The target was the bacterial S23 ribosomal protein.

Target sequence: MTEVNLGINSFRDLKVWQNGLIIAHEIYLLTKKLPREEVFGLSSQMRRAAVSVPSNIAEGRSRGSRKDFSQFLHIAIGSLSELETQLLLLEMIYPEIKVGDIMKMINEEQKMLAGLLRSMKNPVSPKTQIPASP

Starting minibinder sequence: SKDELYDAKERQEDLKFLGALTGIAAFAVKNGDSPEEQLVAAQIAANVIDHIIEDEKNPERKAFLYQVARDFKKYFEERGVKPELKSLQ

Modelled complex:
């Protein structure tokens, strides 16, 4: 097949991946503000969780099936929830570090991934949702 | 100041993160996406690397980040994708 469909699904996949990279970049910059004691603790843990988001989106897309893609998107969402918890902890320990903007970015990415997951559940008719059951 | 210390373990953490950025951008190449999508993916990651370098004040860390940027550029150029890296201009 020589025709590449750059339609809505293709751009959505790329957009959630792009936003994941932006989140990872912001987490890298944020964690540089933490004391050196956190380099092997909270900084390392947050950076790992952050790169896991776009990494799982890319891995899922490369697998070529909707089931595999959905599984990896769930993992990415889990990583966003981990980041959310880590940011709340960071705010409690280091209250002068502002987390509001990155928290908002994480929430928007969660919404986009949830929407992408719903679109993969056979979007023929919303009124006749068929439970995904292997 | 702790900002001036850049040891081997910190280099390994940076390498893990920046290597992951390169690999994540490479998914477009691995998927056989269009040349435009491949360039967009590589360029977004290149912009992140550029911003990290621009923000870095520690000279030893900055030198390492320039090496990462060169390796990133080489990886994509060998595959026909030519992102722009302002840090290397």
């Amino acid at each position: 097949m020589t025709e590449v469909n750059l339609g809505i699904n293709s751009f959505r996949d790329l957009k959630v991946w792009q936003n994941g990279l932006i989140i990872a970049h912001e987490i890298y910059l944020l964690t540089k503000k933490l004391p050196r004691e956190e380099v092997f603790g909270l900084s390392s843990q947050m950076r790992r969780a952050a790169v896991s988001v776009p990494s799982n989106i890319a891995e899922g897309r490369s697998r070529g099936s909707r089931k595999d893609f959905s599984q990896f998107l769930h993992i990415a969402i889990g990583s966003l929830s981990e980041l959310e918890t880590q940011l709340l902890l960071l705010e409690m320990i280091y209250p002068e570090i502002k987390v509001g903007d990155i928290m908002k970015m994480i929430n928007e990415e969660q919404k986009m991934l949830a929407g992408l997951l719903r679109s993969m559940k056979n979007p023929v008719s919303p009124k006749t949702q068929i439970p995904a059951s292997p | 100041s702790k900002d001036e210390l850049y040891d081997a373990k910190e280099r390994q953490e940076d390498l893990k993160f920046l290597g992951a950025l390169t690999g994540i951008a490479a998914f477009a190449v691995k998927n056989g996406d269009s040349p435009e999508e491949q360039l967009v993916a590589a360029q977004i990651a290149a912009n992140v690397i550029d911003h990290i370098i621009e923000d870095e004040k520690n000279p030893e860390r900055k030198a390492f980040l320039y090496q990462v940027a060169r390796d990133f550029k080489k990886y994509f150029e060998e595959r026909g994708v030519k992102p722009e890296l302002k840090s290397l201009q």

All structures and binding outcomes described here were computed, and none was measured.

## Design 1: K9L

Lys9, in the binder's first helix, lay against target Phe40. The replacement K9L was predicted to strengthen binding greatly, and this design became the parent, the sequence on which further replacements were made. Leu9 kept the Phe40 contact, probably suiting the aromatic ring better than a charged side chain had. The binder also shifted: its Asp3 formed a salt bridge with target Arg36 and its Tyr6 met target Arg36 and Glu37, while its second helix lost some contacts with target Gln18 and His25.

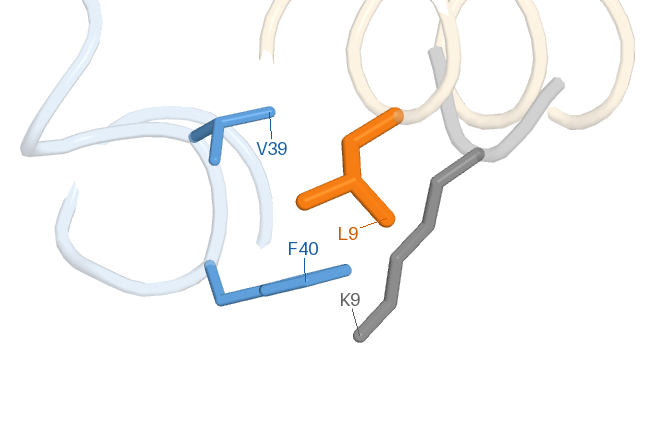
The binder's K9L replacement, with the old side chain in gray, the new one in orange, and target Val39 and Phe40 in blue. Only one of the repeated predictions is pictured each time, with dashes for its possible hydrogen bonds; the description keeps to bonds found in a majority of the models.

## Design 2: E10Q+A41Y

Binder Glu10 formed a salt bridge with target Arg36 and touched Val39, while binder Ala41, in the second helix, rested on target Trp17. E10Q+A41Y was predicted to weaken binding sharply. No reliable bound arrangement emerged, so the new contacts were unknown. Glutamine would forfeit the charge pairing, and tyrosine may have been too bulky beside Trp17.

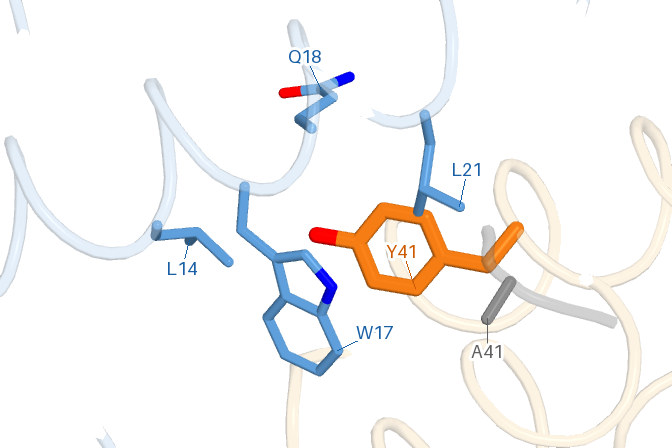
A41Y on the binder, with target Leu14, Trp17, Gln18 and Leu21.

## Design 3: Y6K

In the first helix, binder Tyr6 lay across target Arg36, Glu37 and Val39. Predicted binding weakened greatly with Y6K. Lys6 formed a salt bridge with target Glu37, but target Arg36 lost its bridge to binder Asp3 and its packing with binder Glu10. The new ion pair apparently could not make up for a broad aromatic surface, and lysine may also have repelled Arg36.

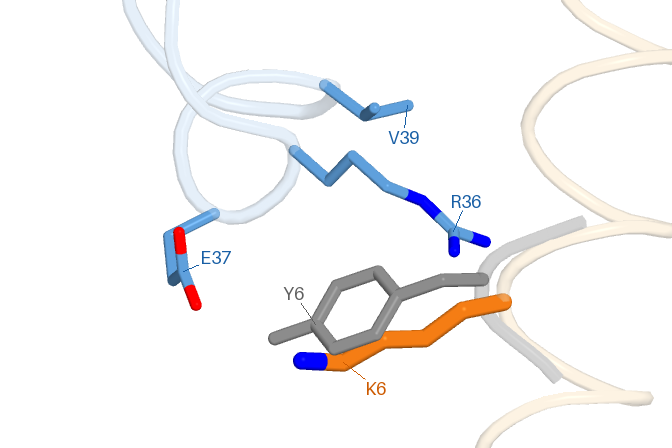
Y6K on the binder, with target Arg36, Glu37 and Val39.

## Design 4: D3Q+E13Q

D3Q+E13Q neutralized two acidic binder residues: Asp3, which paired with target Arg36, and Glu13, which touched target Phe40 and hydrogen-bonded to Ser44. The pair was predicted to weaken binding substantially. Gln3 hydrogen-bonded to Arg36, Gln13 only grazed the target, and binder Tyr6 lost contact with target Glu37 and Val39. Amides seemed poor substitutes for carboxylates at one or both sites.

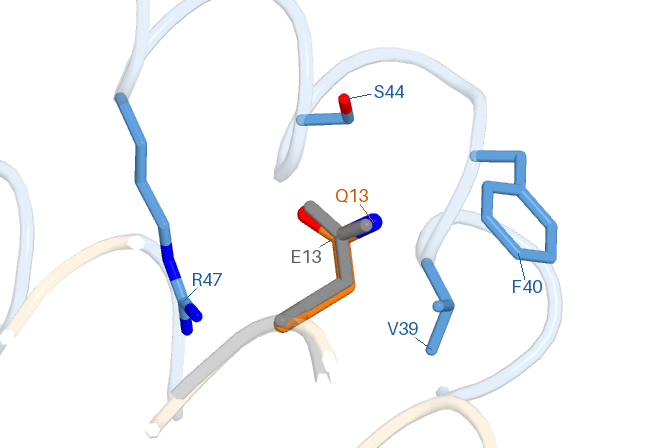
E13Q on the binder, with target Val39, Phe40, Ser44 and Arg47.

## Design 5: E10L+V48A

Binder Glu10 contacted target Arg36 and Val39, and binder Val48, in the second helix, sat against target Tyr28. With E10L+V48A, binding was predicted to weaken greatly. The binder could not be placed with confidence. Leucine cannot form a salt bridge and alanine offers less surface to a ring, so either replacement could have been responsible.

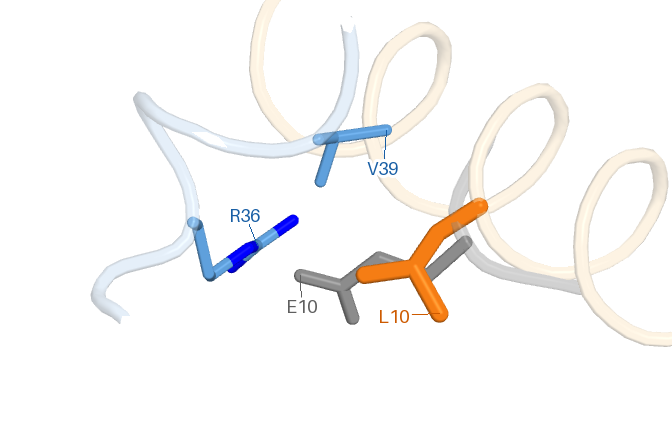
E10L on the binder, with target Arg36 and Val39.

## Design 6: Y6R

Y6R exchanged the binder tyrosine that spanned target Arg36, Glu37 and Val39 for arginine. It was predicted to weaken binding markedly. Arg6 touched only Arg36, which again lost its salt bridge to binder Asp3 and its packing with binder Glu10. As with lysine, a flexible, positive side chain appeared unable to cover this patch as tyrosine did.

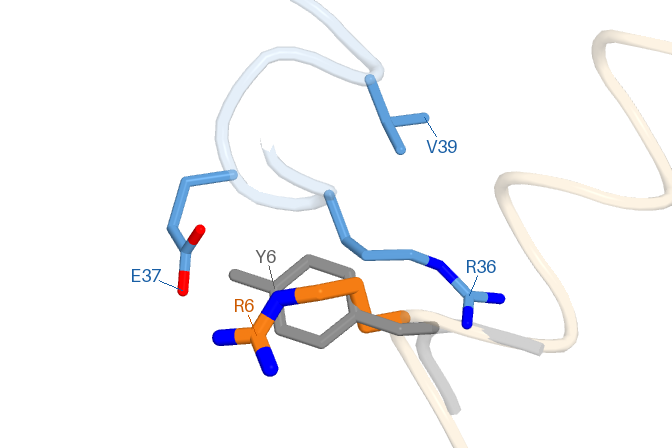
Y6R on the binder, with target Arg36, Glu37 and Val39.

## Design 7: E36D

Glu36, early in the binder's second helix, hydrogen-bonded to target Gln18. E36D was predicted to leave binding essentially unchanged, and the parent was retained. The shorter Asp36 scarcely reached Gln18, suggesting that the hydrogen bond contributed little, perhaps because water could satisfy both partners equally well.

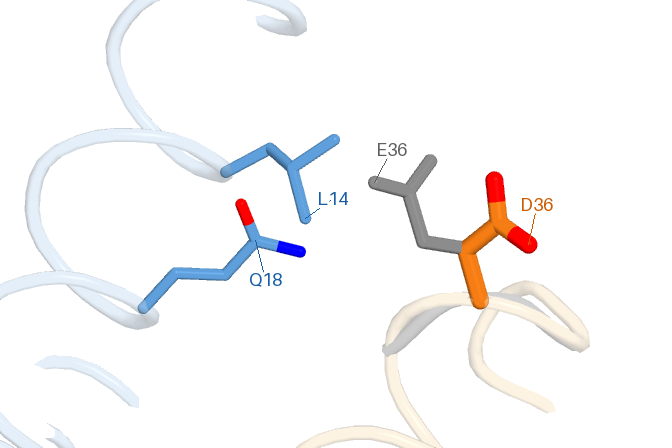
E36D on the binder, with target Leu14 and Gln18.

## Design 8: Y6F+L9D

Binder Tyr6 covered target Arg36, Glu37 and Val39, and binder Leu9 met target Phe40. A large weakening of binding was predicted for Y6F+L9D. Phe6 retained only the Arg36 contact, Asp9 still touched Phe40, and binder Glu10 no longer packed against Arg36. A carboxylate against a nonpolar ring was plausibly costly, but its effect could not be separated from the loss of the tyrosine hydroxyl.

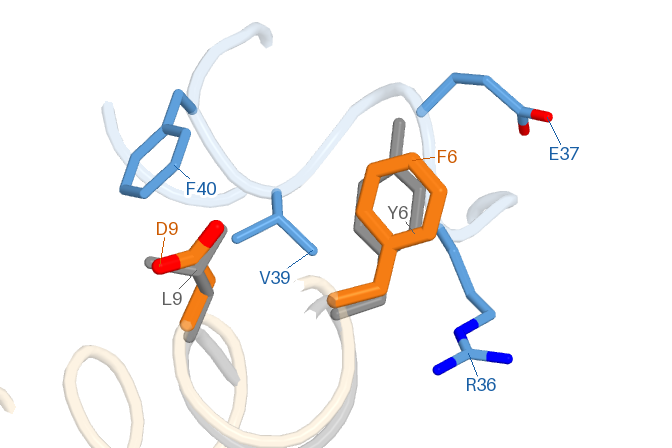
Y6F+L9D on the binder, with target Arg36, Glu37, Val39 and Phe40.

## Design 9: K2E+N47K

Lys2, at the start of the binder's first helix, had no persistent target contact, whereas Asn47, in its second helix, touched target His25. K2E+N47K was predicted to strengthen binding, and both replacements were carried into the new parent. Glu2 likewise found no steady partner, and Lys47 stayed against His25. The contacts did not explain the gain, although longer-range electrostatics may have contributed.

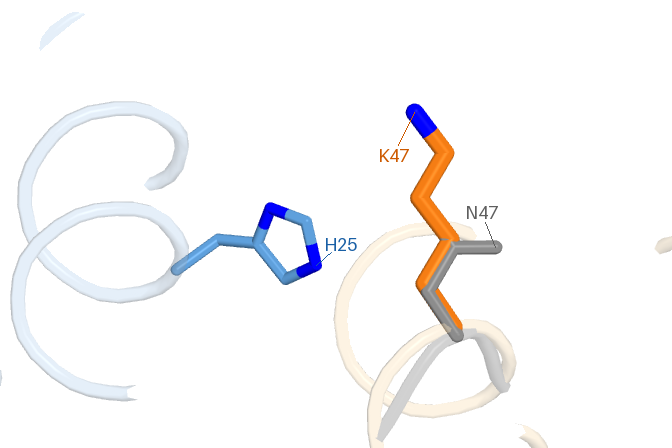
N47K on the binder, with target His25.

## Design 10: K47E

K47E reversed the charge of the binder lysine lying against target His25. Binding was predicted to weaken relative to the new parent. Glu47 still touched His25, but the hydrogen bond between binder Asp14 and target Tyr28 disappeared. Because asparagine, lysine and glutamate all reached His25, charge probably mattered more here than the contact alone.

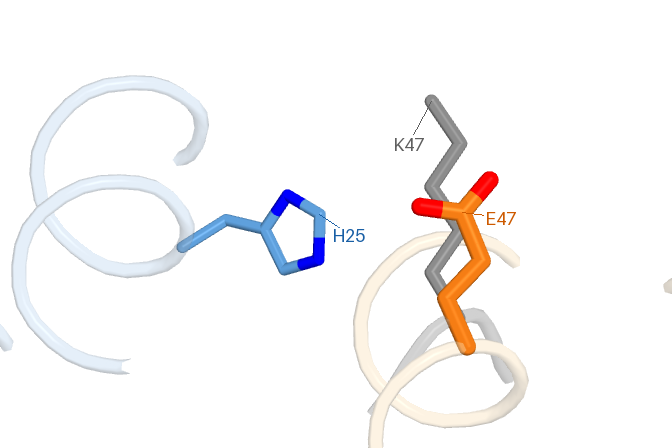
K47E on the binder, with target His25.

## Design 11: F17L+V40I

Phe17, midway along the binder's first helix, nestled among target Ala24, Tyr28, Arg47 and Val51. Binder Val40, in the second helix, touched target Gln18. Together, F17L+V40I weakened predicted binding. Ile40 added a contact with target Trp17, but Leu17 no longer reached Ala24 or Val51, and binder Asp14 lost its hold on Tyr28. Leucine may have underfilled the site, though neither replacement was tested alone.

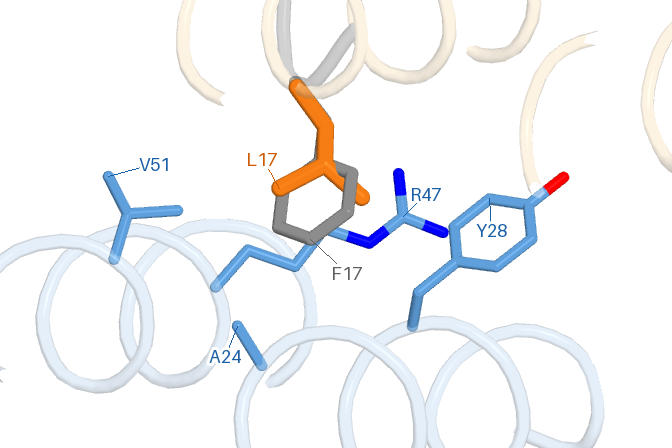
F17L on the binder, with target Ala24, Tyr28, Arg47 and Val51.

## Design 12: D3Y+Y6W

Binder Asp3 paired with target Arg36, and binder Tyr6 lay over target Arg36, Glu37 and Val39. D3Y+Y6W was predicted to weaken binding. Trp6 preserved the tyrosine's contacts, whereas Tyr3 only brushed Arg36. Binder Leu9 also parted from target Val39, and binder Asp14 lost its hydrogen bond to target Tyr28. The missing salt bridge was a plausible cause, but the larger tryptophan may also have nudged the helix.

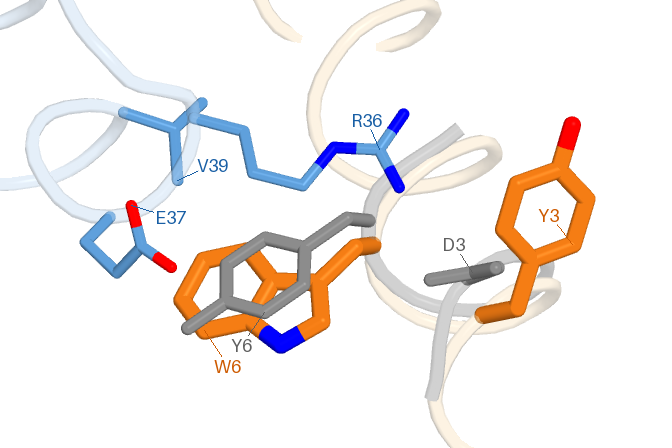
D3Y+Y6W on the binder, with target Arg36, Glu37 and Val39.

## Design 13: F17P+I44L

Binder Phe17 occupied the site formed by target Ala24, Tyr28, Arg47 and Val51, while Ile44, in the binder's second helix, leaned on target His25. For F17P+I44L, binding was predicted to weaken severely, and no dependable complex was obtained. Proline lacks both the aromatic ring and the backbone hydrogen-bond donor that a helix needs, making it a likelier cause than the conservative I44L.

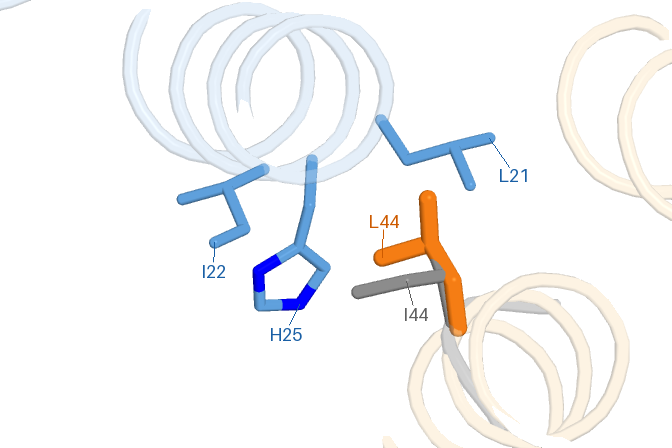
I44L on the binder, overlaid on the parent's pose, with target Leu21, Ile22 and His25.

## Design 14: K16I

Lys16, in the binder's first helix, made only glancing contact with target Ser44. The single replacement K16I was predicted to weaken binding. Ile16 had no lasting contact with the target, a difference too small to explain the result. A branched, nonpolar side chain may simply have suited this peripheral helical position less well.

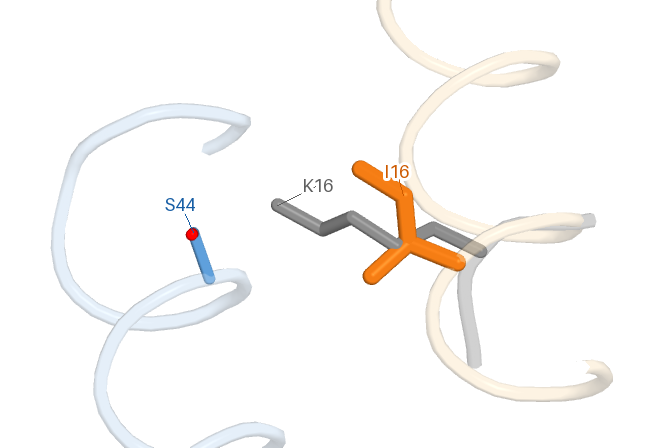
K16I on the binder, with target Ser44.

## Design 15: F17R+E37M

F17R+E37M altered binder Phe17, seated among target Ala24, Tyr28, Arg47 and Val51, and binder Glu37, a second-helix residue that touched target Leu14 and Trp17 and formed a salt bridge with Arg61. Predicted binding weakened greatly, and the binder's position became uncertain. Arginine would bring positive charge into a largely nonpolar site beside target Arg47, and methionine would abolish the Arg61 pairing. Either could account for the loss.

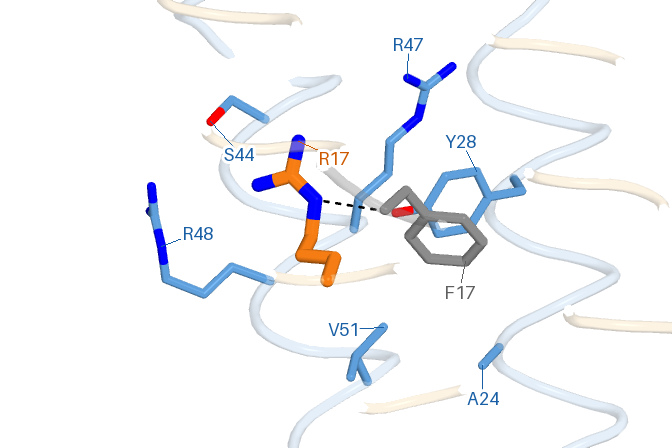
F17R on the binder, with target Ala24, Tyr28, Ser44, Arg47, Arg48 and Val51.

## Design 16: E10D+N31F

In this parent, binder Glu10 rested against target Arg36 and Val39, and binder Asn31, at the end of the first helix, just reached target Ser62. E10D+N31F was predicted to weaken binding by a wide margin. Asp10 formed a salt bridge with target Lys32 instead, and Phe31 found no stable partner. Binder Phe27 and Lys47 lost their respective contacts with target Glu59 and His25. These scattered losses suggested that the binder sat differently, at a cost the new bridge did not offset.

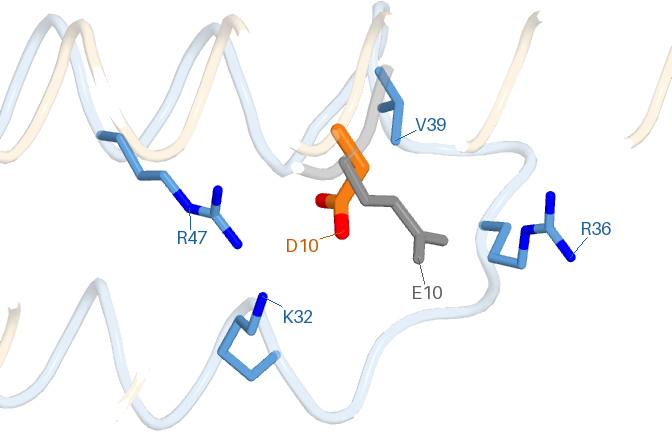
E10D on the binder, with target Lys32, Arg36, Val39 and Arg47.

## Design 17: D33F+V40F

Asp33, in the loop between the binder's first two helices, had no consistent target contact in the parent, and binder Val40 touched target Gln18. D33F+V40F was predicted to strengthen binding, and both replacements were kept. Phe33 settled against target Trp17, Ala58 and Arg61, while the binder's Phe40 spanned target Gln18, Leu21 and Ile22. Binder Leu9 and Ile24 lost contact with target Val39 and Leu21, respectively. The rings probably buried enough nonpolar surface to outweigh those losses, although their separate contributions were unresolved.

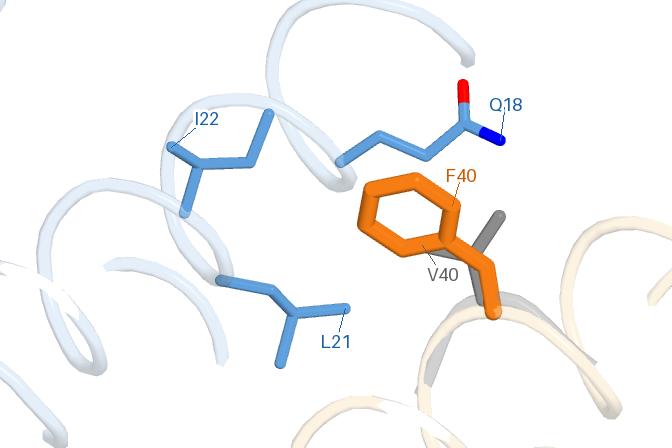
V40F on the binder, with target Gln18, Leu21 and Ile22.

## Best design and target preferences

Design 17 was the best overall. It carried K2E+K9L+D33F+V40F+N47K, a combination predicted to strengthen binding greatly over the starting minibinder.

Final sequence: SEDELYDALERQEDLKFLGALTGIAAFAVKNGFSPEEQLFAAQIAAKVIDHIIEDEKNPERKAFLYQVARDFKKYFEERGVKPELKSLQ

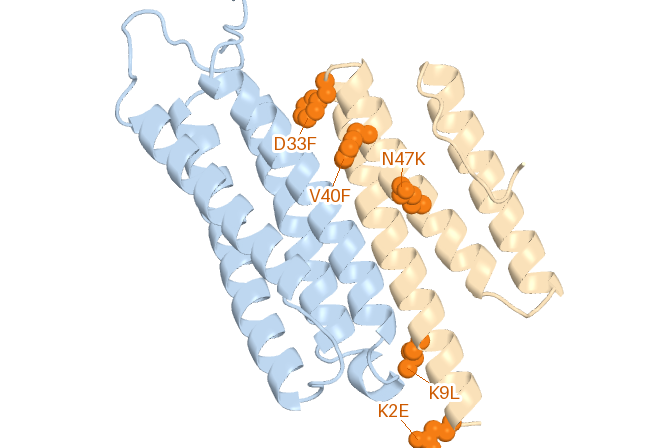
The whole final complex, with the target in pale blue, the binder in pale orange, and side chains that differ from the start as orange spheres.

Along the binder's first helix, the predictions favored tyrosine at position 6 against target Arg36 and Val39, a nonpolar leucine at 9 against target Phe40, and phenylalanine at 17 among target Ala24, Tyr28, Arg47 and Val51. They also favored keeping the surrounding acidic residues: Asp3 for target Arg36, Glu10 beside target Val39, and Glu13 for target Ser44. Binder Asp14, never varied, formed salt bridges with target Lys32 and Arg47 in the final model.

In the binder's loop and second helix, the predictions favored aromatic rings at 33 and 40 over target Trp17, Leu21 and Ile22, and lysine rather than glutamate at 47 beside target His25. They were also consistent with retaining Glu37 for target Arg61, a small residue at 41 against target Trp17, and Val48 against target Tyr28. Of these preferences, only those at positions 6, 9 and 47 rested on single replacements.

The predictions argued against positive charge at binder position 6 and isoleucine in place of Lys16. Less directly, they argued against either charge at 9, neutralizing Asp3, Glu10 or Glu13, shortening Glu10, or removing the ring at 17. Overall, they favored covering the target's nonpolar patches while preserving existing charge pairs, rather than trading packing for a new salt bridge.